The target is a bacterial PspA/IM30 family protein, or possibly one domain of it: MSDLDKMRKKVRKLQLRAAIAKMALQDLVEGLPGKWADIQEVAEKTQAVNAELDVAKRELASMKNLG

The starting binder, our first baseline, is a nanobody: QVQLVETGGGLVQPGGSLRLSCTASGFAFSKNDMYWVRQAPGKGLEWLSEIDYDDDDTSYADSVKGRFTISRDNAKNTLYLQMNSLQPDDTAVYFCAKLIGEDLESNNVSLYWGQGTQVTVSS

Predicted structure:
Amino acid sequence: MSDLDKMRKKVRKLQLRAAIAKMALQDLVEGLPGKWADIQEVAEKTQAVNAELDVAKRELASMKNLG
Amino acid sequence: QVQLVETGGGLVQPGGSLRLSCTASGFAFSKNDMYWVRQAPGKGLEWLSEIDYDDDDTSYADSVKGRFTISRDNAKNTLYLQMNSLQPDDTAVYFCAKLIGEDLESNNVSLYWGQGTQVTVSS
């Protein structure tokens, strides 16, 4: 598997994790105000995975410019 | 039609073990990465584990690493999750899942998942 293909796979895996985090965030919103105490934890998890995804997407874009 | 059917859930005491199964049909199972996720009571979905279709590489969430093992049997179109050292916090509905599509630039990632299987860890 090429380095480019490995990076595409990494982005795909992070996209799935980010989608799951988004669903958890949507569930929290639908459960407010009752779930108010969960806001910080859910937001931090969502931010962390999306930051990882952003880094991976930037790295993938950089690698495509070498072709 | 894509189908994912989870089985193997149940009631166990703390420290116990369970093995979950997910039987797949309607797609090329051997050509798809597969995932386990769970939803605890009153909580949102939590990603647990993934296994790659092409090299069987695996990844785990920190909350289950060392206790849970994902595996697959392509001949049986079946995904497994071996769960050891179960704790009350592992109580949840467990789902297997696959990703829809391969568009890396899409913001609308969708999942197929089954109906789930209930795992309850209680003394």

Numbering runs sequentially along each chain, without an antibody scheme. The target's site is helical, with basic R8, K9, R12, K13 and R17 beside hydrophobic L16, I20 and M23. All structures and outcomes here are computed, and none has been confirmed by experiment.

Q: Binder D52 forms salt bridges with target K9 and K13, and D54 with K9. Binder V109 rests on target Q15, and L111 on L16 and I20. Is it true that D52W, D54E, V109Q and L111Q together leave binding unaffected?

A: No, predicted binding drops. The pose shifts, W52 lies against target R12 and K13, E54 disengages, Q109 keeps only faint contact, and Q111 moves to target M23. Losing charge pairs and hydrophobic cover probably both matter.

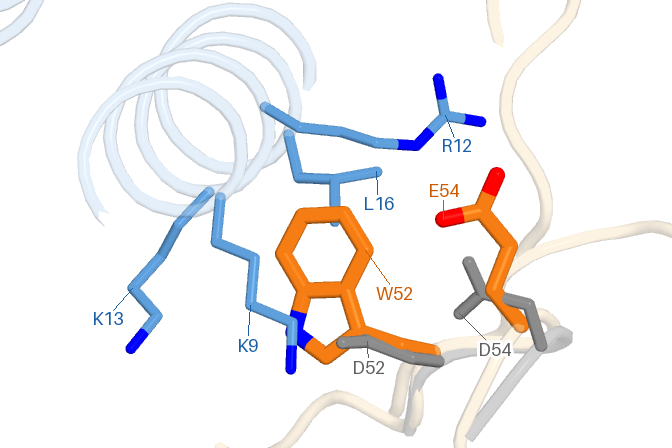
D52W and D54E near target K9, R12, K13 and L16, with old side chains gray (overlaid on the new pose), new ones orange and target residues blue. In every panel, a dashed line is a polar contact in that particular model; the text follows the consensus of the predictions, so the two can differ.

Q: Binder V109 touches target Q15. Plainly, does V109I help or harm binding?

A: Neither, really, in the prediction, so valine stays. Isoleucine meets the same Q15, and its extra carbon apparently adds little.

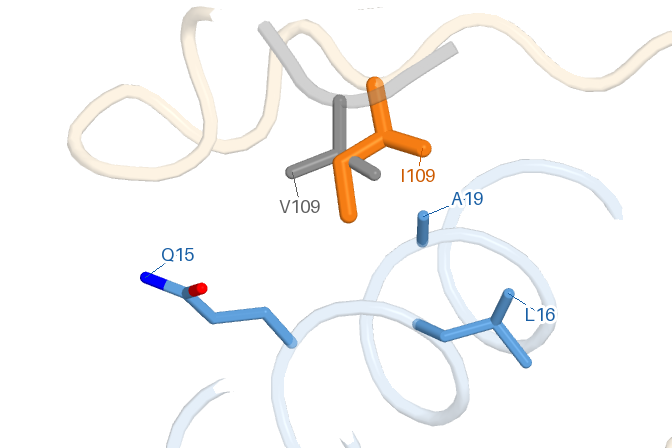
V109I beside target Q15, L16 and A19.

Q: Binder E50 pairs with target K13, while E102 grazes target R12. Do E50W and E102V favour or disfavour binding?

A: They disfavour predicted binding. W50 lies on target K13 and R17 without the salt bridge, and V102 meets target Q15. The lost charge may contribute, as may reduced packing by binder L99 and L104.

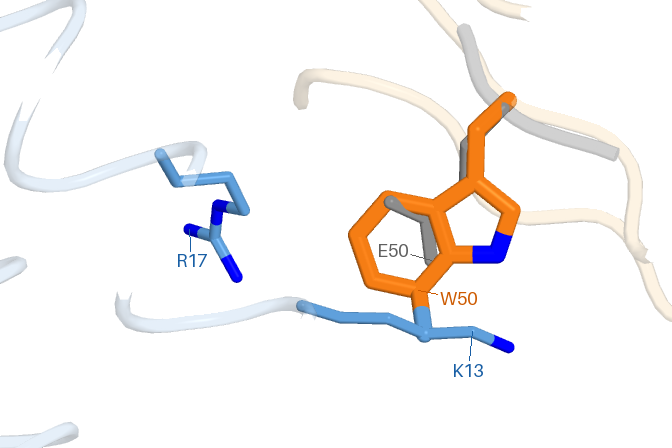
E50W beside target K13 and R17.

Q: Binder L99 sits against target R12 and L16. Would L99W help or hurt the interaction?

A: Neither, as modelled, and leucine stays. Tryptophan covers the same residues, suggesting room for bulk but no reward for it.

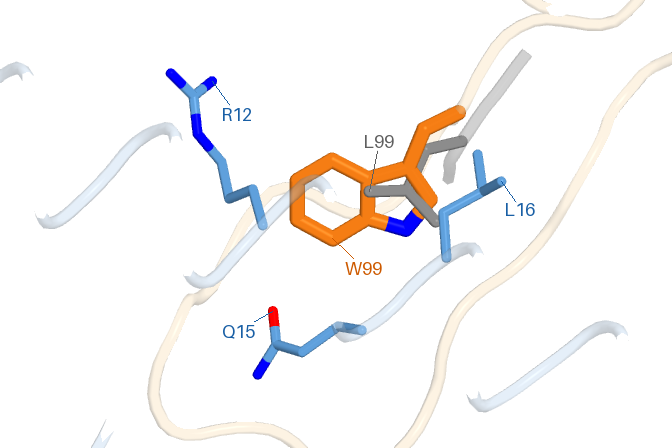
L99W with target R12, Q15 and L16.

Q: In the binder's CDR3 loop, G101 has no stable contact, while L104 touches target R8 and R12 and makes a backbone hydrogen bond to Q15. Do G101S and L104P reduce binding?

A: No, they increase predicted binding, giving a new baseline. S101 gains a backbone hydrogen bond to target R12, which P104 only brushes, and binder D33 pairs with target K9. Replacing glycine and adding proline may stiffen the loop, though neither edit can be credited alone.

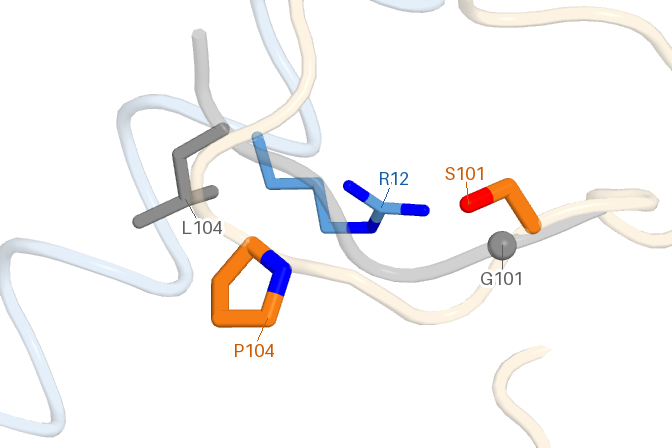
G101S and L104P near target R12, with the old binder overlaid on the new pose.

Q: Binder E50, in CDR2, now touches target K13 without a salt bridge. Is it true that E50D leaves binding unaffected?

A: No, predicted binding rises, and this becomes the baseline. D50 forms a salt bridge with K13, and binder D54 picks up target M1. The shorter acid may fit better beneath the lysine.

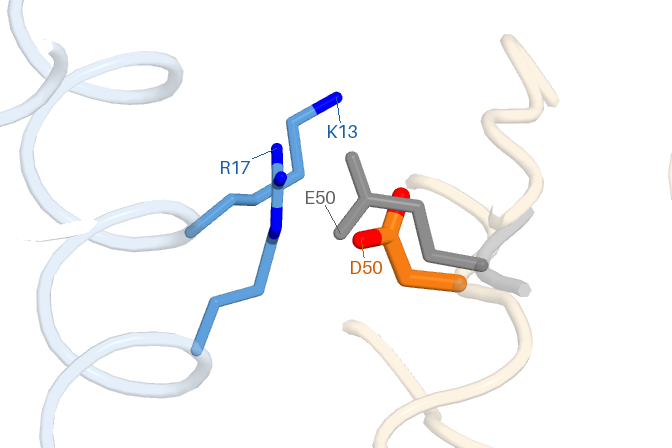
E50D beside target K13 and R17.

Q: Binder D50 pairs with target K13, and E102 skims target R12. Tell me whether D50E with E102D helps or harms binding.

A: It harms predicted binding. E50 keeps the salt bridge and D102 still skims R12. Undoing the previous edit is a plausible cause, with fit mattering beyond the mere presence of a bridge.

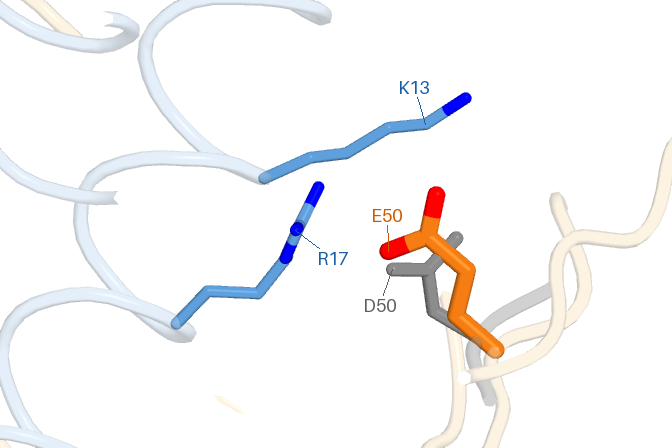
D50E beside target K13 and R17.

Q: Binder E102 hardly reaches target R12. Does E102Y favour or disfavour binding?

A: It strongly disfavours modelled binding. Y102 lies against target Q15 and hydrogen-bonds to it, but binder L45 loses target M23, and target K9 trades binder D33 for D52 and D55. Accommodating the ring may disturb the wider interface.

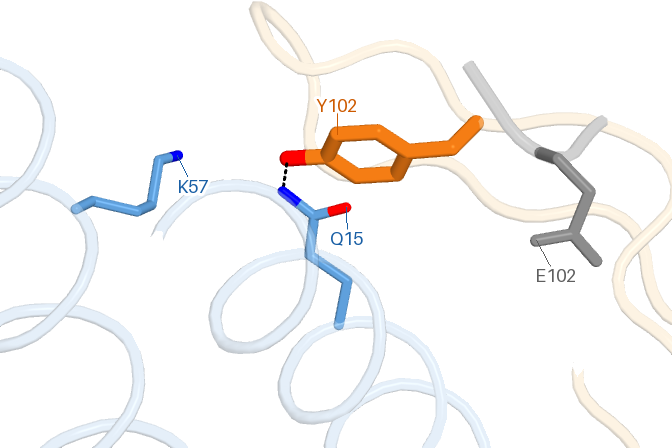
E102Y near target Q15 and K57, with the old binder overlaid on the new pose.

Q: Binder D54 touches target M1 and pairs with K9. Would D54K help or hurt the interaction?

A: Hurt, by the prediction. K54 holds no stable contact, although binder D52 now pairs with K9. The basic patch probably repels an added lysine.

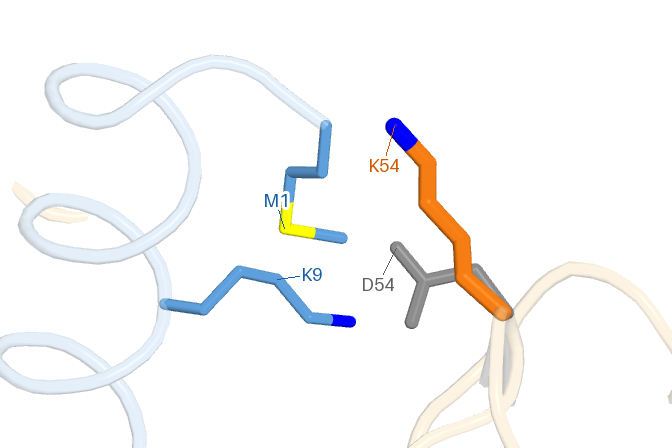
D54K with target M1 and K9.

Q: Binder E102 grazes target R12, and S110 has no regular partner. Do E102D and S110N reduce binding?

A: Yes, they reduce computed binding. The contacts are essentially unchanged and do not explain why.

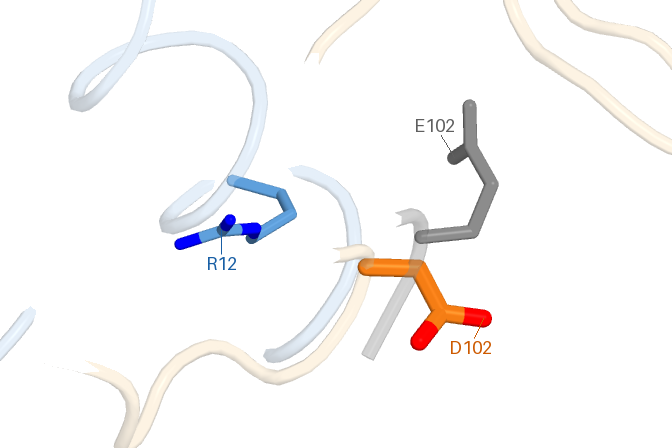
E102D beside target R12.

Q: Binder D52 touches target K9 and pairs with K13, which binder D57 brushes. Binder S101 hydrogen-bonds to target R12, and L111 covers target L16 and I20. Is it true that D52R, D57T, S101Y and L111E leave binding unaffected?

A: No, predicted binding falls steeply. The binder cannot be placed reliably, so its contacts are unknown. Arginine facing lysines and glutamate facing hydrophobic residues are both plausible causes.

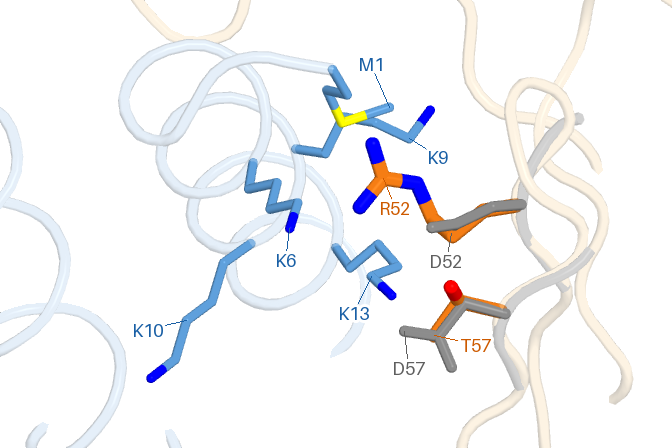
D52R and D57T laid onto the earlier pose, near target M1, K6, K9, K10 and K13.

Q: Binder Y35 rests on target K13 and L16, D50 pairs with K13, and S59 grazes it. Binder E105 bridges to target R8 and K64. Plainly, do Y35F, D50G, S59R and E105V help or harm binding?

A: They harm predicted binding greatly. In a shifted pose, F35 keeps L16, G50 disengages, V105 makes only glancing contacts, and R59 crowds K13 with like charge. Poorer charge matching is the likely cost.

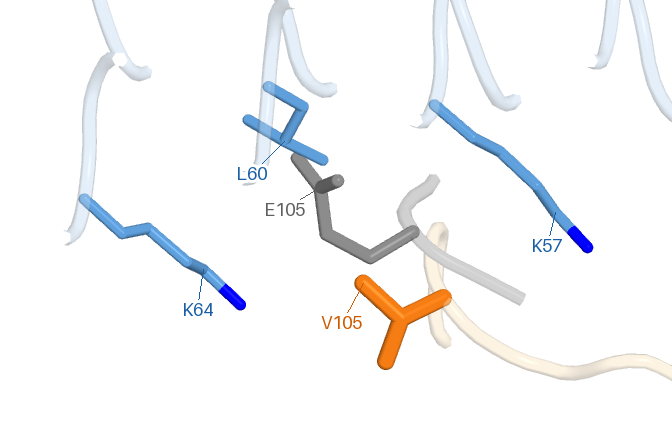
E105V near target K57, L60 and K64, with the old binder overlaid on the new pose.

Q: Binder Y35 covers target K13 and L16, and D57 skims K13. Binder S101 hydrogen-bonds to target R12, which E102 brushes. Do Y35I, D57E, S101G and E102D favour or disfavour binding?

A: They disfavour computed binding. I35 retains only L16, E57 loses touch, and G101 and D102 merely graze R12. The lost ring and hydrogen bond may each contribute.

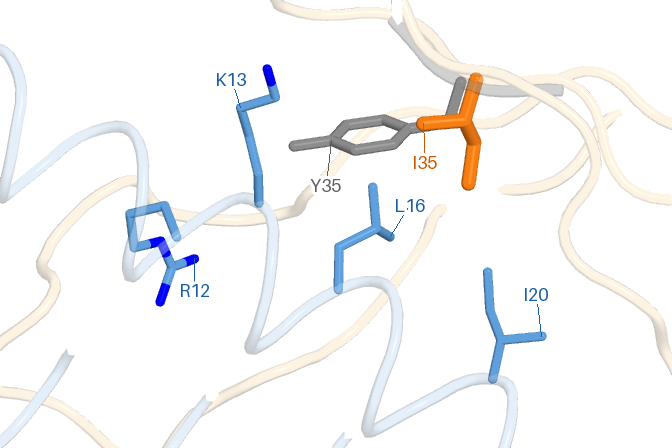
Y35I among target R12, K13, L16 and I20.

Q: Binder D50 pairs with target K13, P104 touches target R8, and S101 and N108 make backbone hydrogen bonds to target R12. Would D50E, S101Y, P104L and N108D help or hurt the interaction?

A: Hurt badly, as modelled. E50 touches K13 without bridging, L104 moves to target V11, and Y101 and D108 release R12. The loop probably loses its fit around that arginine.

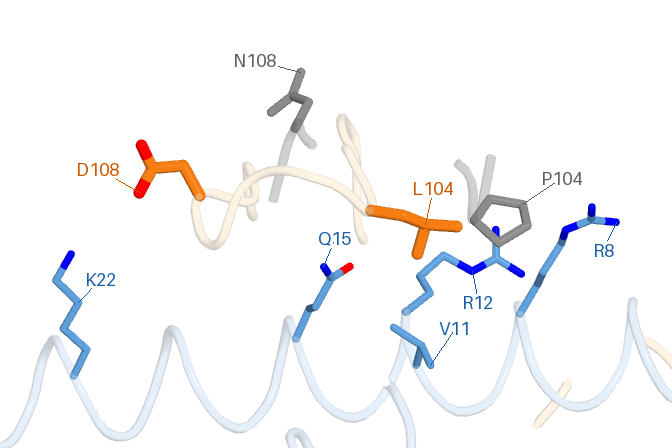
P104L and N108D near target R8, V11, R12, Q15 and K22, with the old binder overlaid on the new pose.

Q: Binder Y35, D50 and, faintly, D57 meet target K13, with Y35 also on L16. Binder N108 hydrogen-bonds to target R12. Do Y35L, D50W, D57F and N108Q reduce binding?

A: Yes, predicted binding drops sharply. L35 touches L16, W50 covers K13 and L16, F57 grazes K13, and Q108 disengages. Hydrophobic bulk seems a poor substitute for the lost polar contacts.

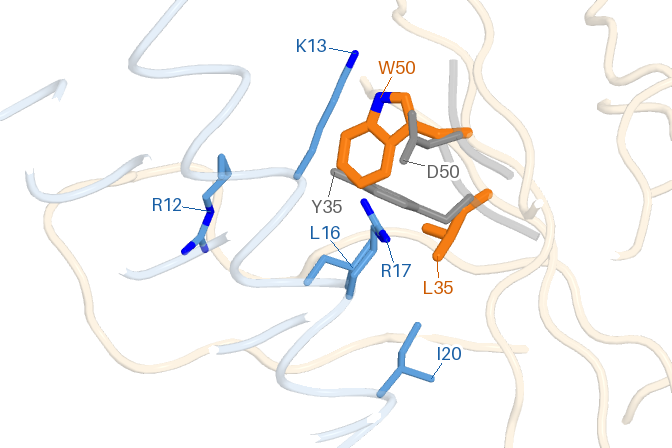
Y35L and D50W among target R12, K13, L16, R17 and I20.

Q: Binder A28 and D56 have no stable contacts, E102 brushes target R12, and S106 makes a backbone hydrogen bond to it. Is it true that A28I, D56S, E102D and S106V leave binding unaffected?

A: No, predicted binding rises, making this the baseline. The edited positions contact the target as before, but binder D103 gains a salt bridge to target R8 and a backbone hydrogen bond to R12, against which binder P104 now settles. The loop may be better seated. No single edit earns the credit, and E102D also appears in designs that fare worse.

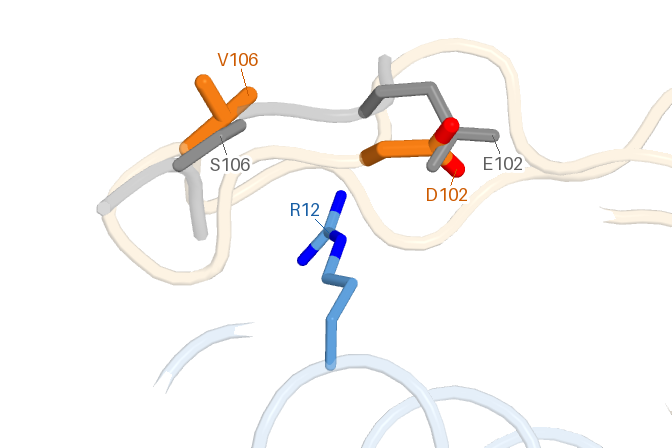
S106V and E102D beside target R12.

That design is the overall best, predicted to bind far better than the start. It carries A28I, E50D, D56S, G101S, E102D, L104P and S106V: QVQLVETGGGLVQPGGSLRLSCTASGFIFSKNDMYWVRQAPGKGLEWLSDIDYDDSDTSYADSVKGRFTISRDNAKNTLYLQMNSLQPDDTAVYFCAKLISDDPEVNNVSLYWGQGTQVTVSS

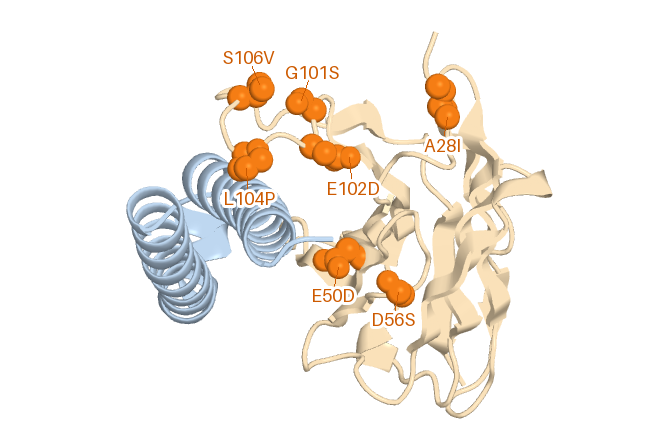
The final complex, with the target pale blue, the binder pale orange and side chains changed from the start as orange spheres.

For this target, the predictions favour acids facing its basic residues: binder D33 at K9, D50 and D52 at K13, D103 at R8, and E105 at K64. Aspartate over glutamate at position 50 is the one gain traced to a single edit. They also favour a CDR3 that holds target R12 through backbone hydrogen bonds at S101, D103, V106 and N108, with P104 alongside. Aromatic and aliphatic binder residues Y35, V37, L45, L99, V109, L111 and W113 cover target L16, A19, I20 and M23, though extra bulk at 99 or 109 brings nothing.

The predictions disfavour lysine at binder position 54 and tyrosine at 102. Less certainly, since these edits come in groups, they argue against arginine at 52 or 59, removing the acid at 50, tyrosine at 101, and polar side chains at 111.